# Nanobody variants against a bacterial secondary thiamine-phosphate synthase

The site on this bacterial secondary thiamine-phosphate synthase poses a mixed chemical problem. Charged side chains and exposed backbone lie beside tryptophan, tyrosine and proline rings, so a binder has to cover nonpolar surface while compensating the polar groups it strips of water.

Target sequence: MKTFQTLLKITTPKRGTYSITDKIEQCVKESGIQSGLCHVFCQHTSASLIITENADPTVREDIEYWMQKTILDGDPAYRHNYEGDDDMSGHIRSMITQSSQTLPVSNNRLNLGTWQGIFLYEHRTGRFERRLVVTTQGA

Starting nanobody (VHH): QLQLVESGGGLVQAGGSLRLSCTASGSFSDAGWFRQGPGKEREFVAFIYSYNGNTHYADSVKGRFTISRDNAKNTLYLQMNSLKSEDTAVYYCAADDKDGDTTAPVWGKGTRVTVSS

A model of the two together, with the target as the first chain:
């Protein structure tokens, strides 16, 4: 049983989804692990991880539309409003999505299904650096 | 920021061929082609998966269209053979930024393809 762990730093210039599938694949390749699991952990409370369709970009456009419609920036009812209009909405968006993803590893590669992309979802509107811990474990 | 520019559209007679190009300003990951015909909603045409190179096609174009890429030129292609009048549309490319500096997705402006009978 081998374990390989690395830190990815992703610059997010603005709110949106950032494709990380290729970066995670590279971590799996560097691990030398043939069969096992790859766990990705987002070390933030206002950014998160999603797996969604990567072939039709309008899926992610509609996801962001739904987020903006449902989880308002600067809702006057928010008591947490000290750190800008997108801070509490960023926390809520992160709460309803995933802090982590566990991915299958086969033949020293990710074993994803058709249309599945792995995305970092930046919920804040400013520029950030986001940290992802990628742990690959197996044989 | 990643930018995409399509080219290669034009007028072609039914049964003919065209090759569309989508040139990116930088490296891209997962990418595909879409089209919008007159009075229709935009629809999926073809997709190429970055991490393993697998391709996928809409049923209406299988066997006639081929998606490919040249990473050295940051270019995505759509080879369209045996064209039909129902292939008349504006064709768009879309791609994710490989380096993570641009929000995904990124869309091109489109290139027009007209298939005459």

All structures and effects on binding here are computed predictions, not measurements. Numbering is sequential along each chain rather than by an antibody scheme, and residues belong to the nanobody unless marked as the target's. Each candidate is built on and compared with the baseline, the best design so far.

Candidate 1. S29N/D101M changes two marginal residues: S29 grazes target S19 and D22, and D101 grazes target P13 and Y18. The pair is predicted to bind far worse. No reliable pose emerges, and the loss cannot be assigned to either mutation.

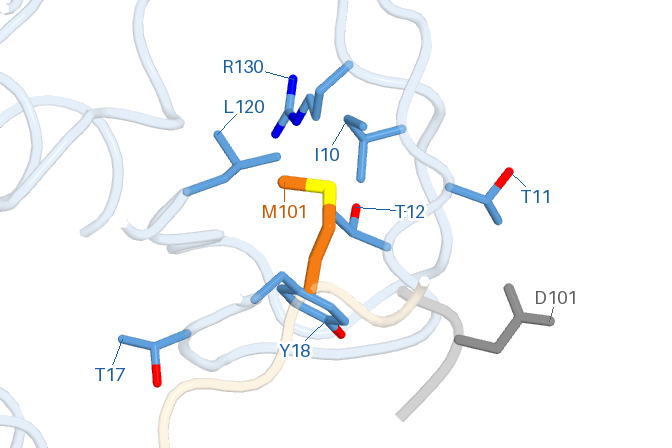
D101M laid onto the baseline pose near target T11, T17 and Y18, with the old side chain gray, the new one orange and target residues blue. Throughout, dashed lines are the polar contacts of just the one model drawn; the text goes by what most predictions agree on, which may be fewer bonds.

Candidate 2. D96T replaces an aspartate that rests against target S19 and forms a salt bridge with target R60. The candidate is far inferior by the score, and its placement is uncertain. Neutral threonine cannot keep the salt bridge, which is the likely cost.

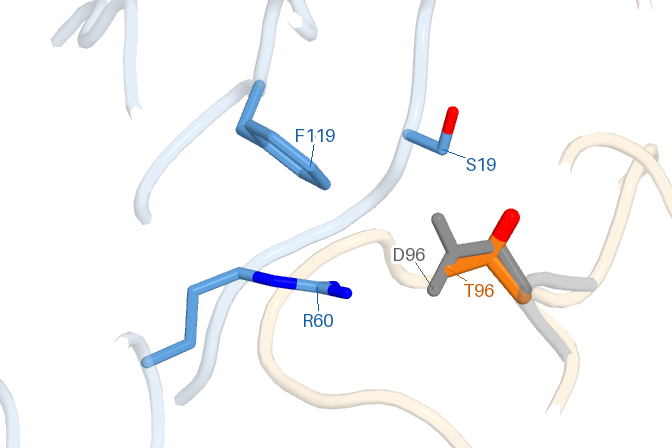
D96T laid onto the baseline pose, with target S19, R60 and F119.

Candidate 3. Y49R exchanges a tyrosine that hydrogen-bonds to the backbone of target Q116. It is predicted to bind better and becomes the baseline. R49 bonds to the backbone of target G113 and T114 as well as Q116, although Y51 stops packing against target L112. Arginine's long, donor-rich side chain probably suits this run of backbone carbonyls.

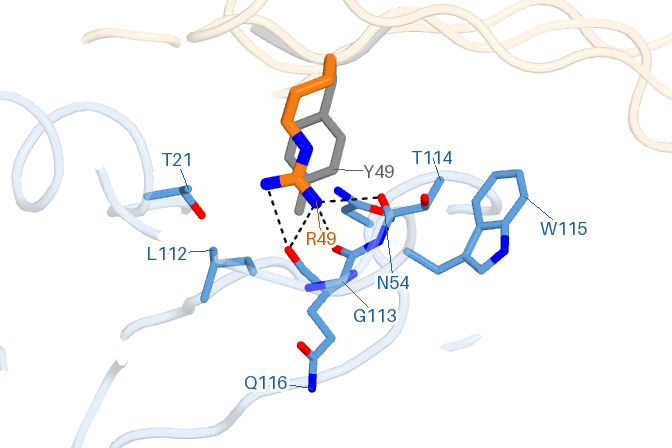
Y49R beside target G113, T114, W115 and Q116.

Candidate 4. In Y51E/G100S, the tyrosine packs against target T21, E25 and L110, bonds to the L110 backbone, and uses its own backbone to bond to target R109. G100 only brushes the target around T11 and Y18. Predicted binding is far worse, with no dependable pose. Trading a ring for an acid near target E25 is a plausible cause, but G100S may contribute.

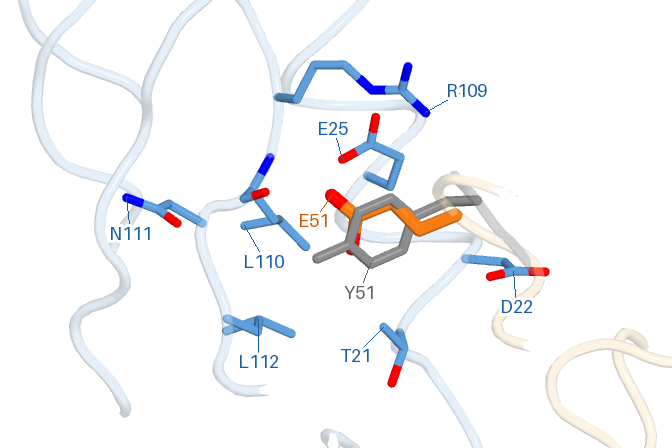
Y51E laid onto the baseline pose, with target T21, E25, R109 and L110.

Candidate 5. Y51P/H56F replaces the same tyrosine along with a histidine that lies against target W115. This candidate is inferior by the score. F56 packs against target T114 and W115, but P51 hardly reaches target D22 and E25, and F34 and F44 lose their respective contacts with target A55 and W115. The missing tyrosine may be the main cost, though neither mutation is tested alone.

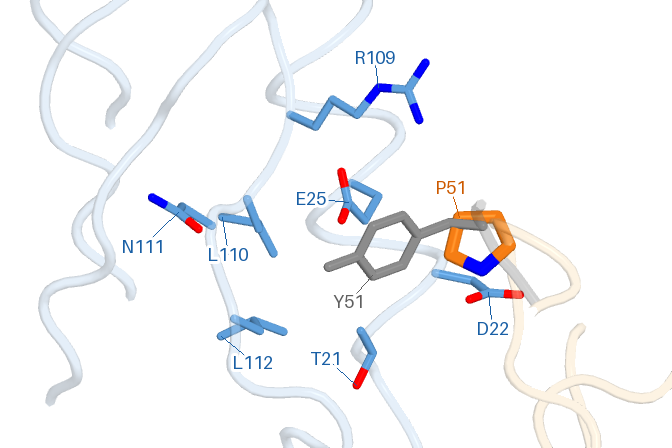
Y51P among target D22, E25, R109 and L110.

Candidate 6. S29K puts a long cation in place of the serine that skims target S19 and D22. It is predicted to bind far worse, and no convincing complex forms. Despite the nearby acid, there may be too little room for lysine.

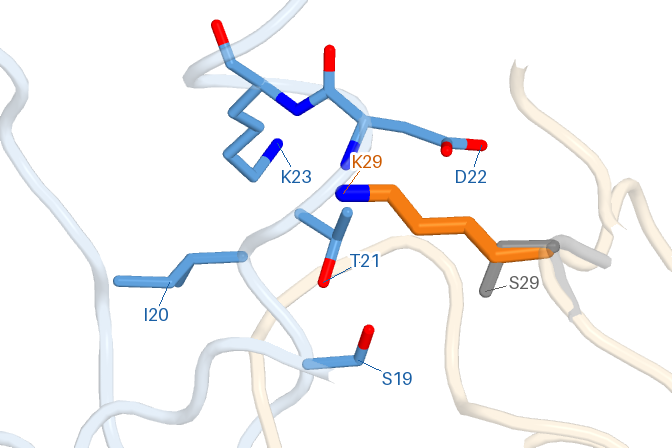
S29K laid onto the baseline pose, near target S19, D22 and K23.

Candidate 7. P105Y alters a proline seated against P57 and E61 of a target helix. The result is inferior by the score. Y105 contacts target A55 and P57, while F34 and A94 lose packing there and A104 loses its backbone bond to target T17. The large ring seems to displace its neighbours.

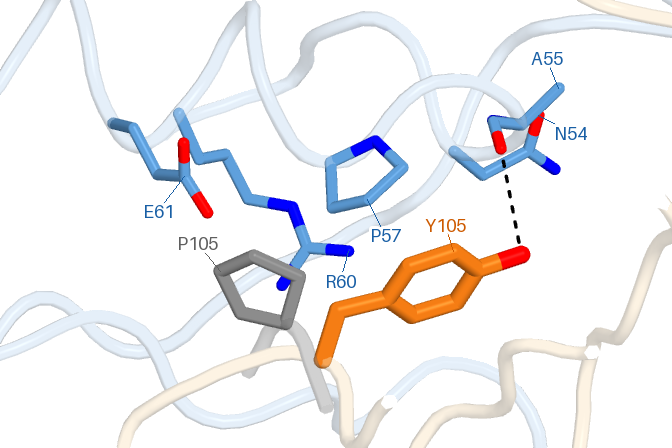
P105Y with target A55, P57 and E61.

Candidate 8. D96E lengthens the acid paired with target R60 by one methylene. The candidate is predicted to bind far worse and cannot be placed with confidence. Taken with D96T, this suggests that the position needs aspartate's geometry as well as its charge.

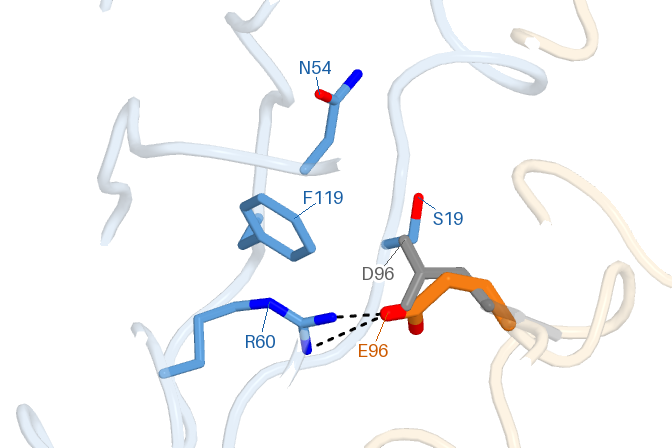
D96E with target S19, N54, R60 and F119.

Candidate 9. S29P changes the serine lightly touching target S19 and D22. By the score it is far inferior, with no trustworthy pose. Such faint contacts do not explain why every variant here loses so much; serine may instead support the shape of its own loop.

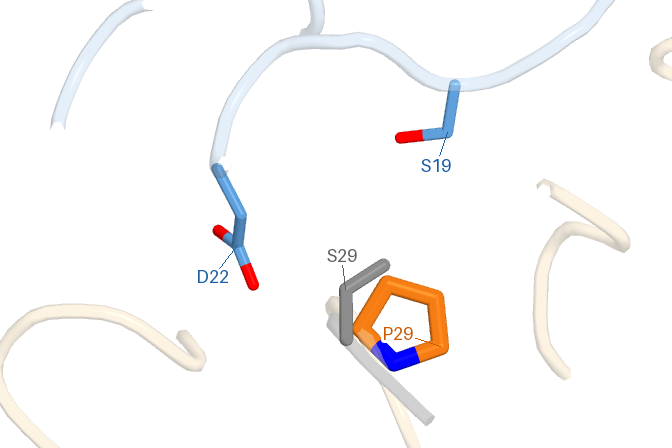
S29P laid onto the baseline pose, beside target S19 and D22.

Candidate 10. K98H/T102D replaces a lysine that forms a salt bridge with target D22 in this baseline, and a threonine that grazes target T17 and Y18. The pair is predicted to bind worse. H98 merely packs against target D22, D102 stays peripheral, and A94 and P105 lose contacts with the target helix. Losing the charge pair could account for this, but the two effects are not separated.

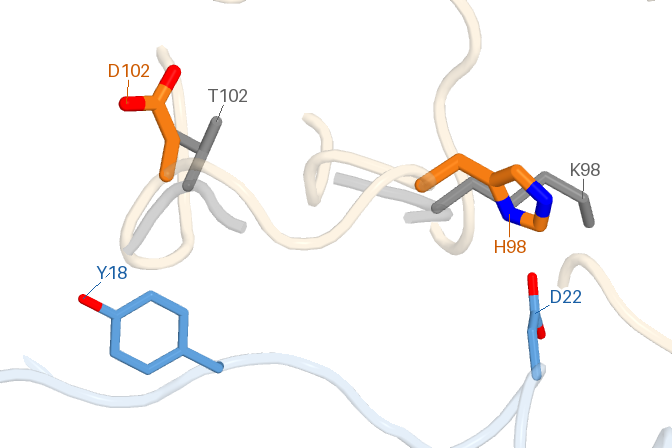
K98H/T102D with target Y18 and D22.

Candidate 11. R49G removes the side chain that bonds to the backbone of target G113, T114 and Q116. It is far inferior by the score and yields no reliable complex, presumably because glycine has nothing with which to reach that backbone.

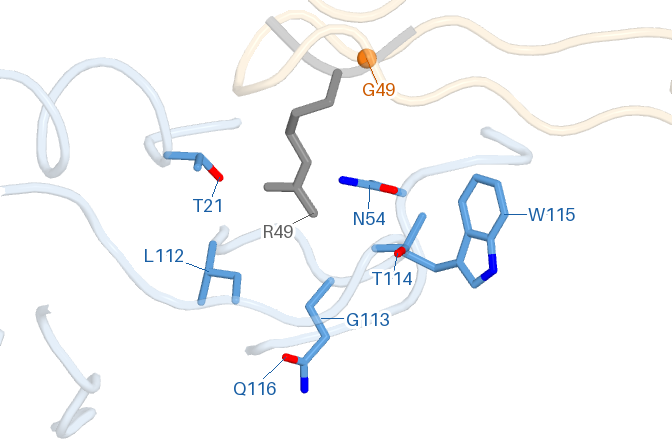
R49G near target G113, T114 and Q116.

Candidate 12. R49S offers a small hydroxyl in place of the same backbone-binding arginine. Predicted binding is far worse, and the pose is unresolved. Serine can donate a hydrogen bond, but probably lacks the reach of arginine or tyrosine.

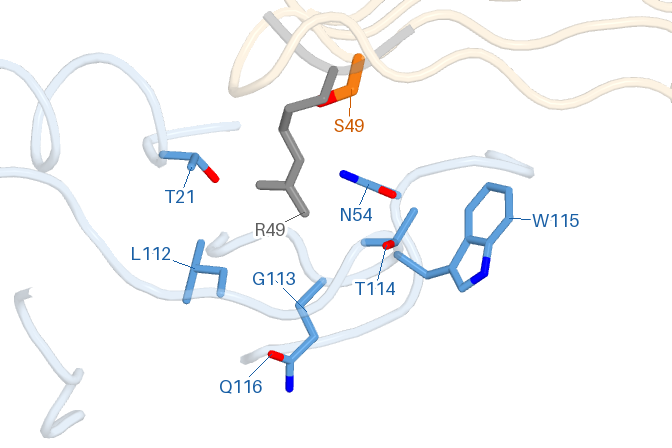
R49S near target G113, T114 and Q116.

Candidate 13. T103S/P105A trims a threonine lying against target K14, G16 and Y18 and the proline on target P57 and E61. The candidate is superior by the score, and both mutations enter the baseline. S103 keeps its contacts with target K14 and Y18 and adds a backbone-to-backbone bond with target T17, while A105 still meets target P57. Smaller residues may let the loop settle along the target strand, though the credit belongs to the pair.

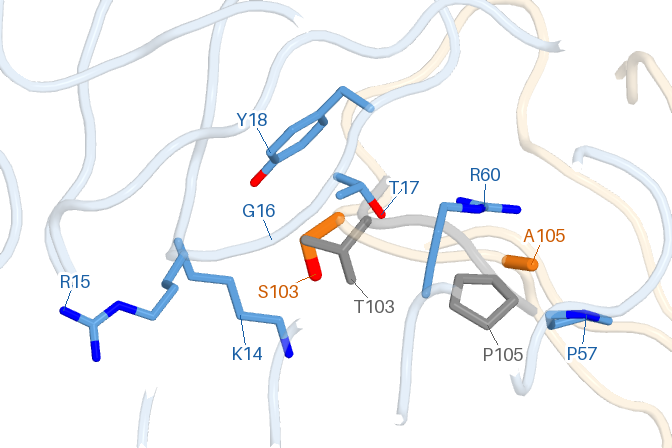
T103S/P105A with target K14, T17, Y18 and P57.

Candidate 14. S50F replaces a serine that hydrogen-bonds to target D22. It is predicted to bind worse. F50 lies against that acid and S29 takes over the bond. Y51 gains a bond to the backbone of target E25 but loses its packing on target T21 and its bond to target L110. A nonpolar ring is probably a poor partner for the carboxylate.

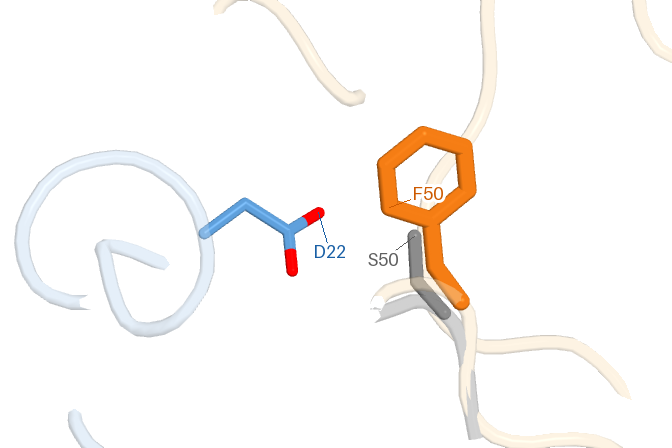
S50F beside target D22.

Candidate 15. T102F enlarges a residue in slight contact with target T17 and Y18. The change is inferior by the score. F102 only brushes target Y18, and the contacts offer no clear reason for the decline.

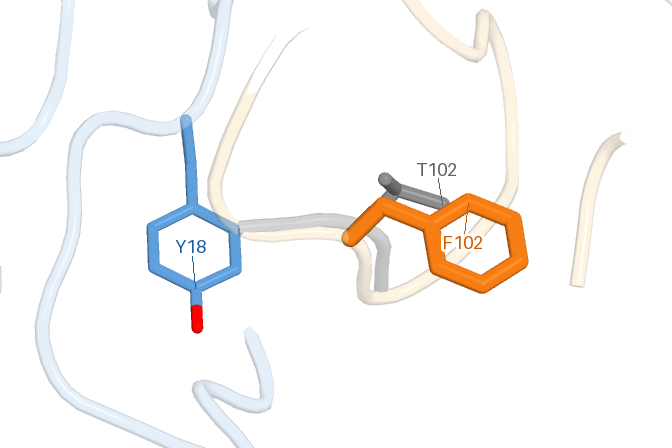
T102F beside target Y18.

Candidate 16. A104G takes the methyl off a residue whose backbone pairs with that of target T17. This candidate is predicted to bind better and is carried forward. G104 keeps the pairing, and S103 gains a bond to the backbone of target R15. Glycine's flexibility or small size may allow a closer fit.

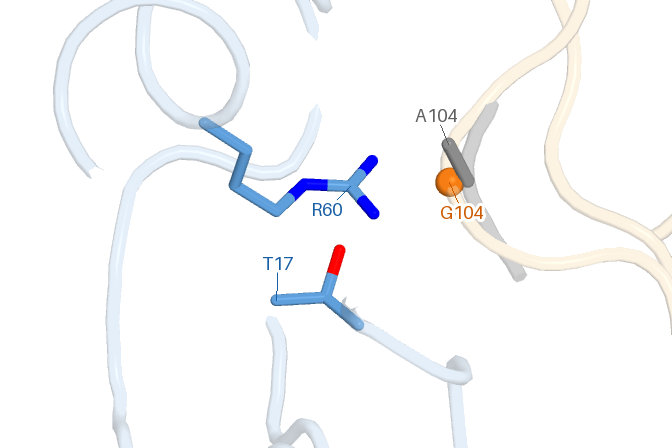
A104G with target T17 and R60.

Candidate 17. R49N/K98N changes the arginine bonded to target G113, T114 and Q116, and the lysine whose backbone now bonds to target K23. The pair is far inferior by the score. N98 preserves its backbone bond, whereas N49 bonds only to the backbone of target T114. Shorter reach at 49 would fit the earlier variants, although K98N may share the blame.

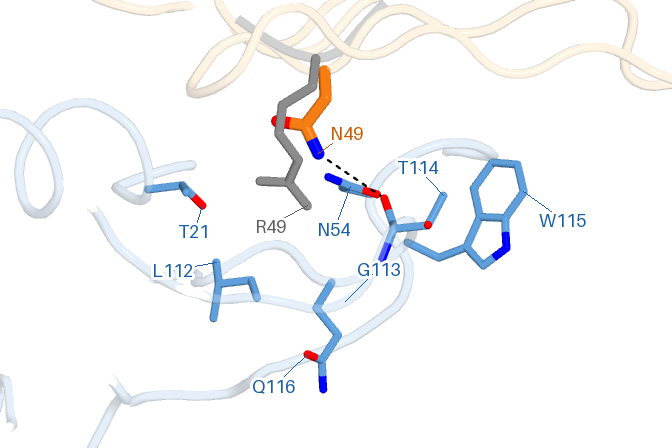
R49N near target G113, T114 and Q116.

The best design overall is candidate 16, which carries Y49R/T103S/A104G/P105A. It is predicted to bind far better than the start, and its interface is modelled with confidence.

Final sequence: QLQLVESGGGLVQAGGSLRLSCTASGSFSDAGWFRQGPGKEREFVAFIRSYNGNTHYADSVKGRFTISRDNAKNTLYLQMNSLKSEDTAVYYCAADDKDGDTSGAVWGKGTRVTVSS

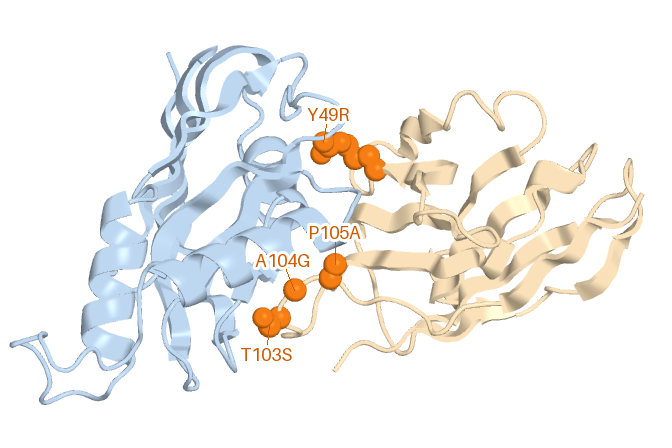
The final complex, with the target pale blue, the nanobody pale orange and side chains that differ from the start as orange spheres.

Against this target, the predictions favor hydrogen bonds to exposed backbone. Position 49 does best with arginine, a long donor that spans target G113 to Q116. Small residues at 103 to 105 suit the stretch that runs along target R15 and T17 toward P57. Aspartate is preferred at 96, opposite target R60, and serine at 50, opposite target D22.

Aromatic residues supply much of the modelled packing: F34 and W107 on target P57, F44 and F47 on target W115, and Y51 on target T21 and E25. Of these, only Y51 is varied, and never alone. The predictions disfavor short side chains at 49, bulky rings at 50, 102 or 105, and a neutral or longer residue at 96. They also argue against replacing S29, however little it appears to touch.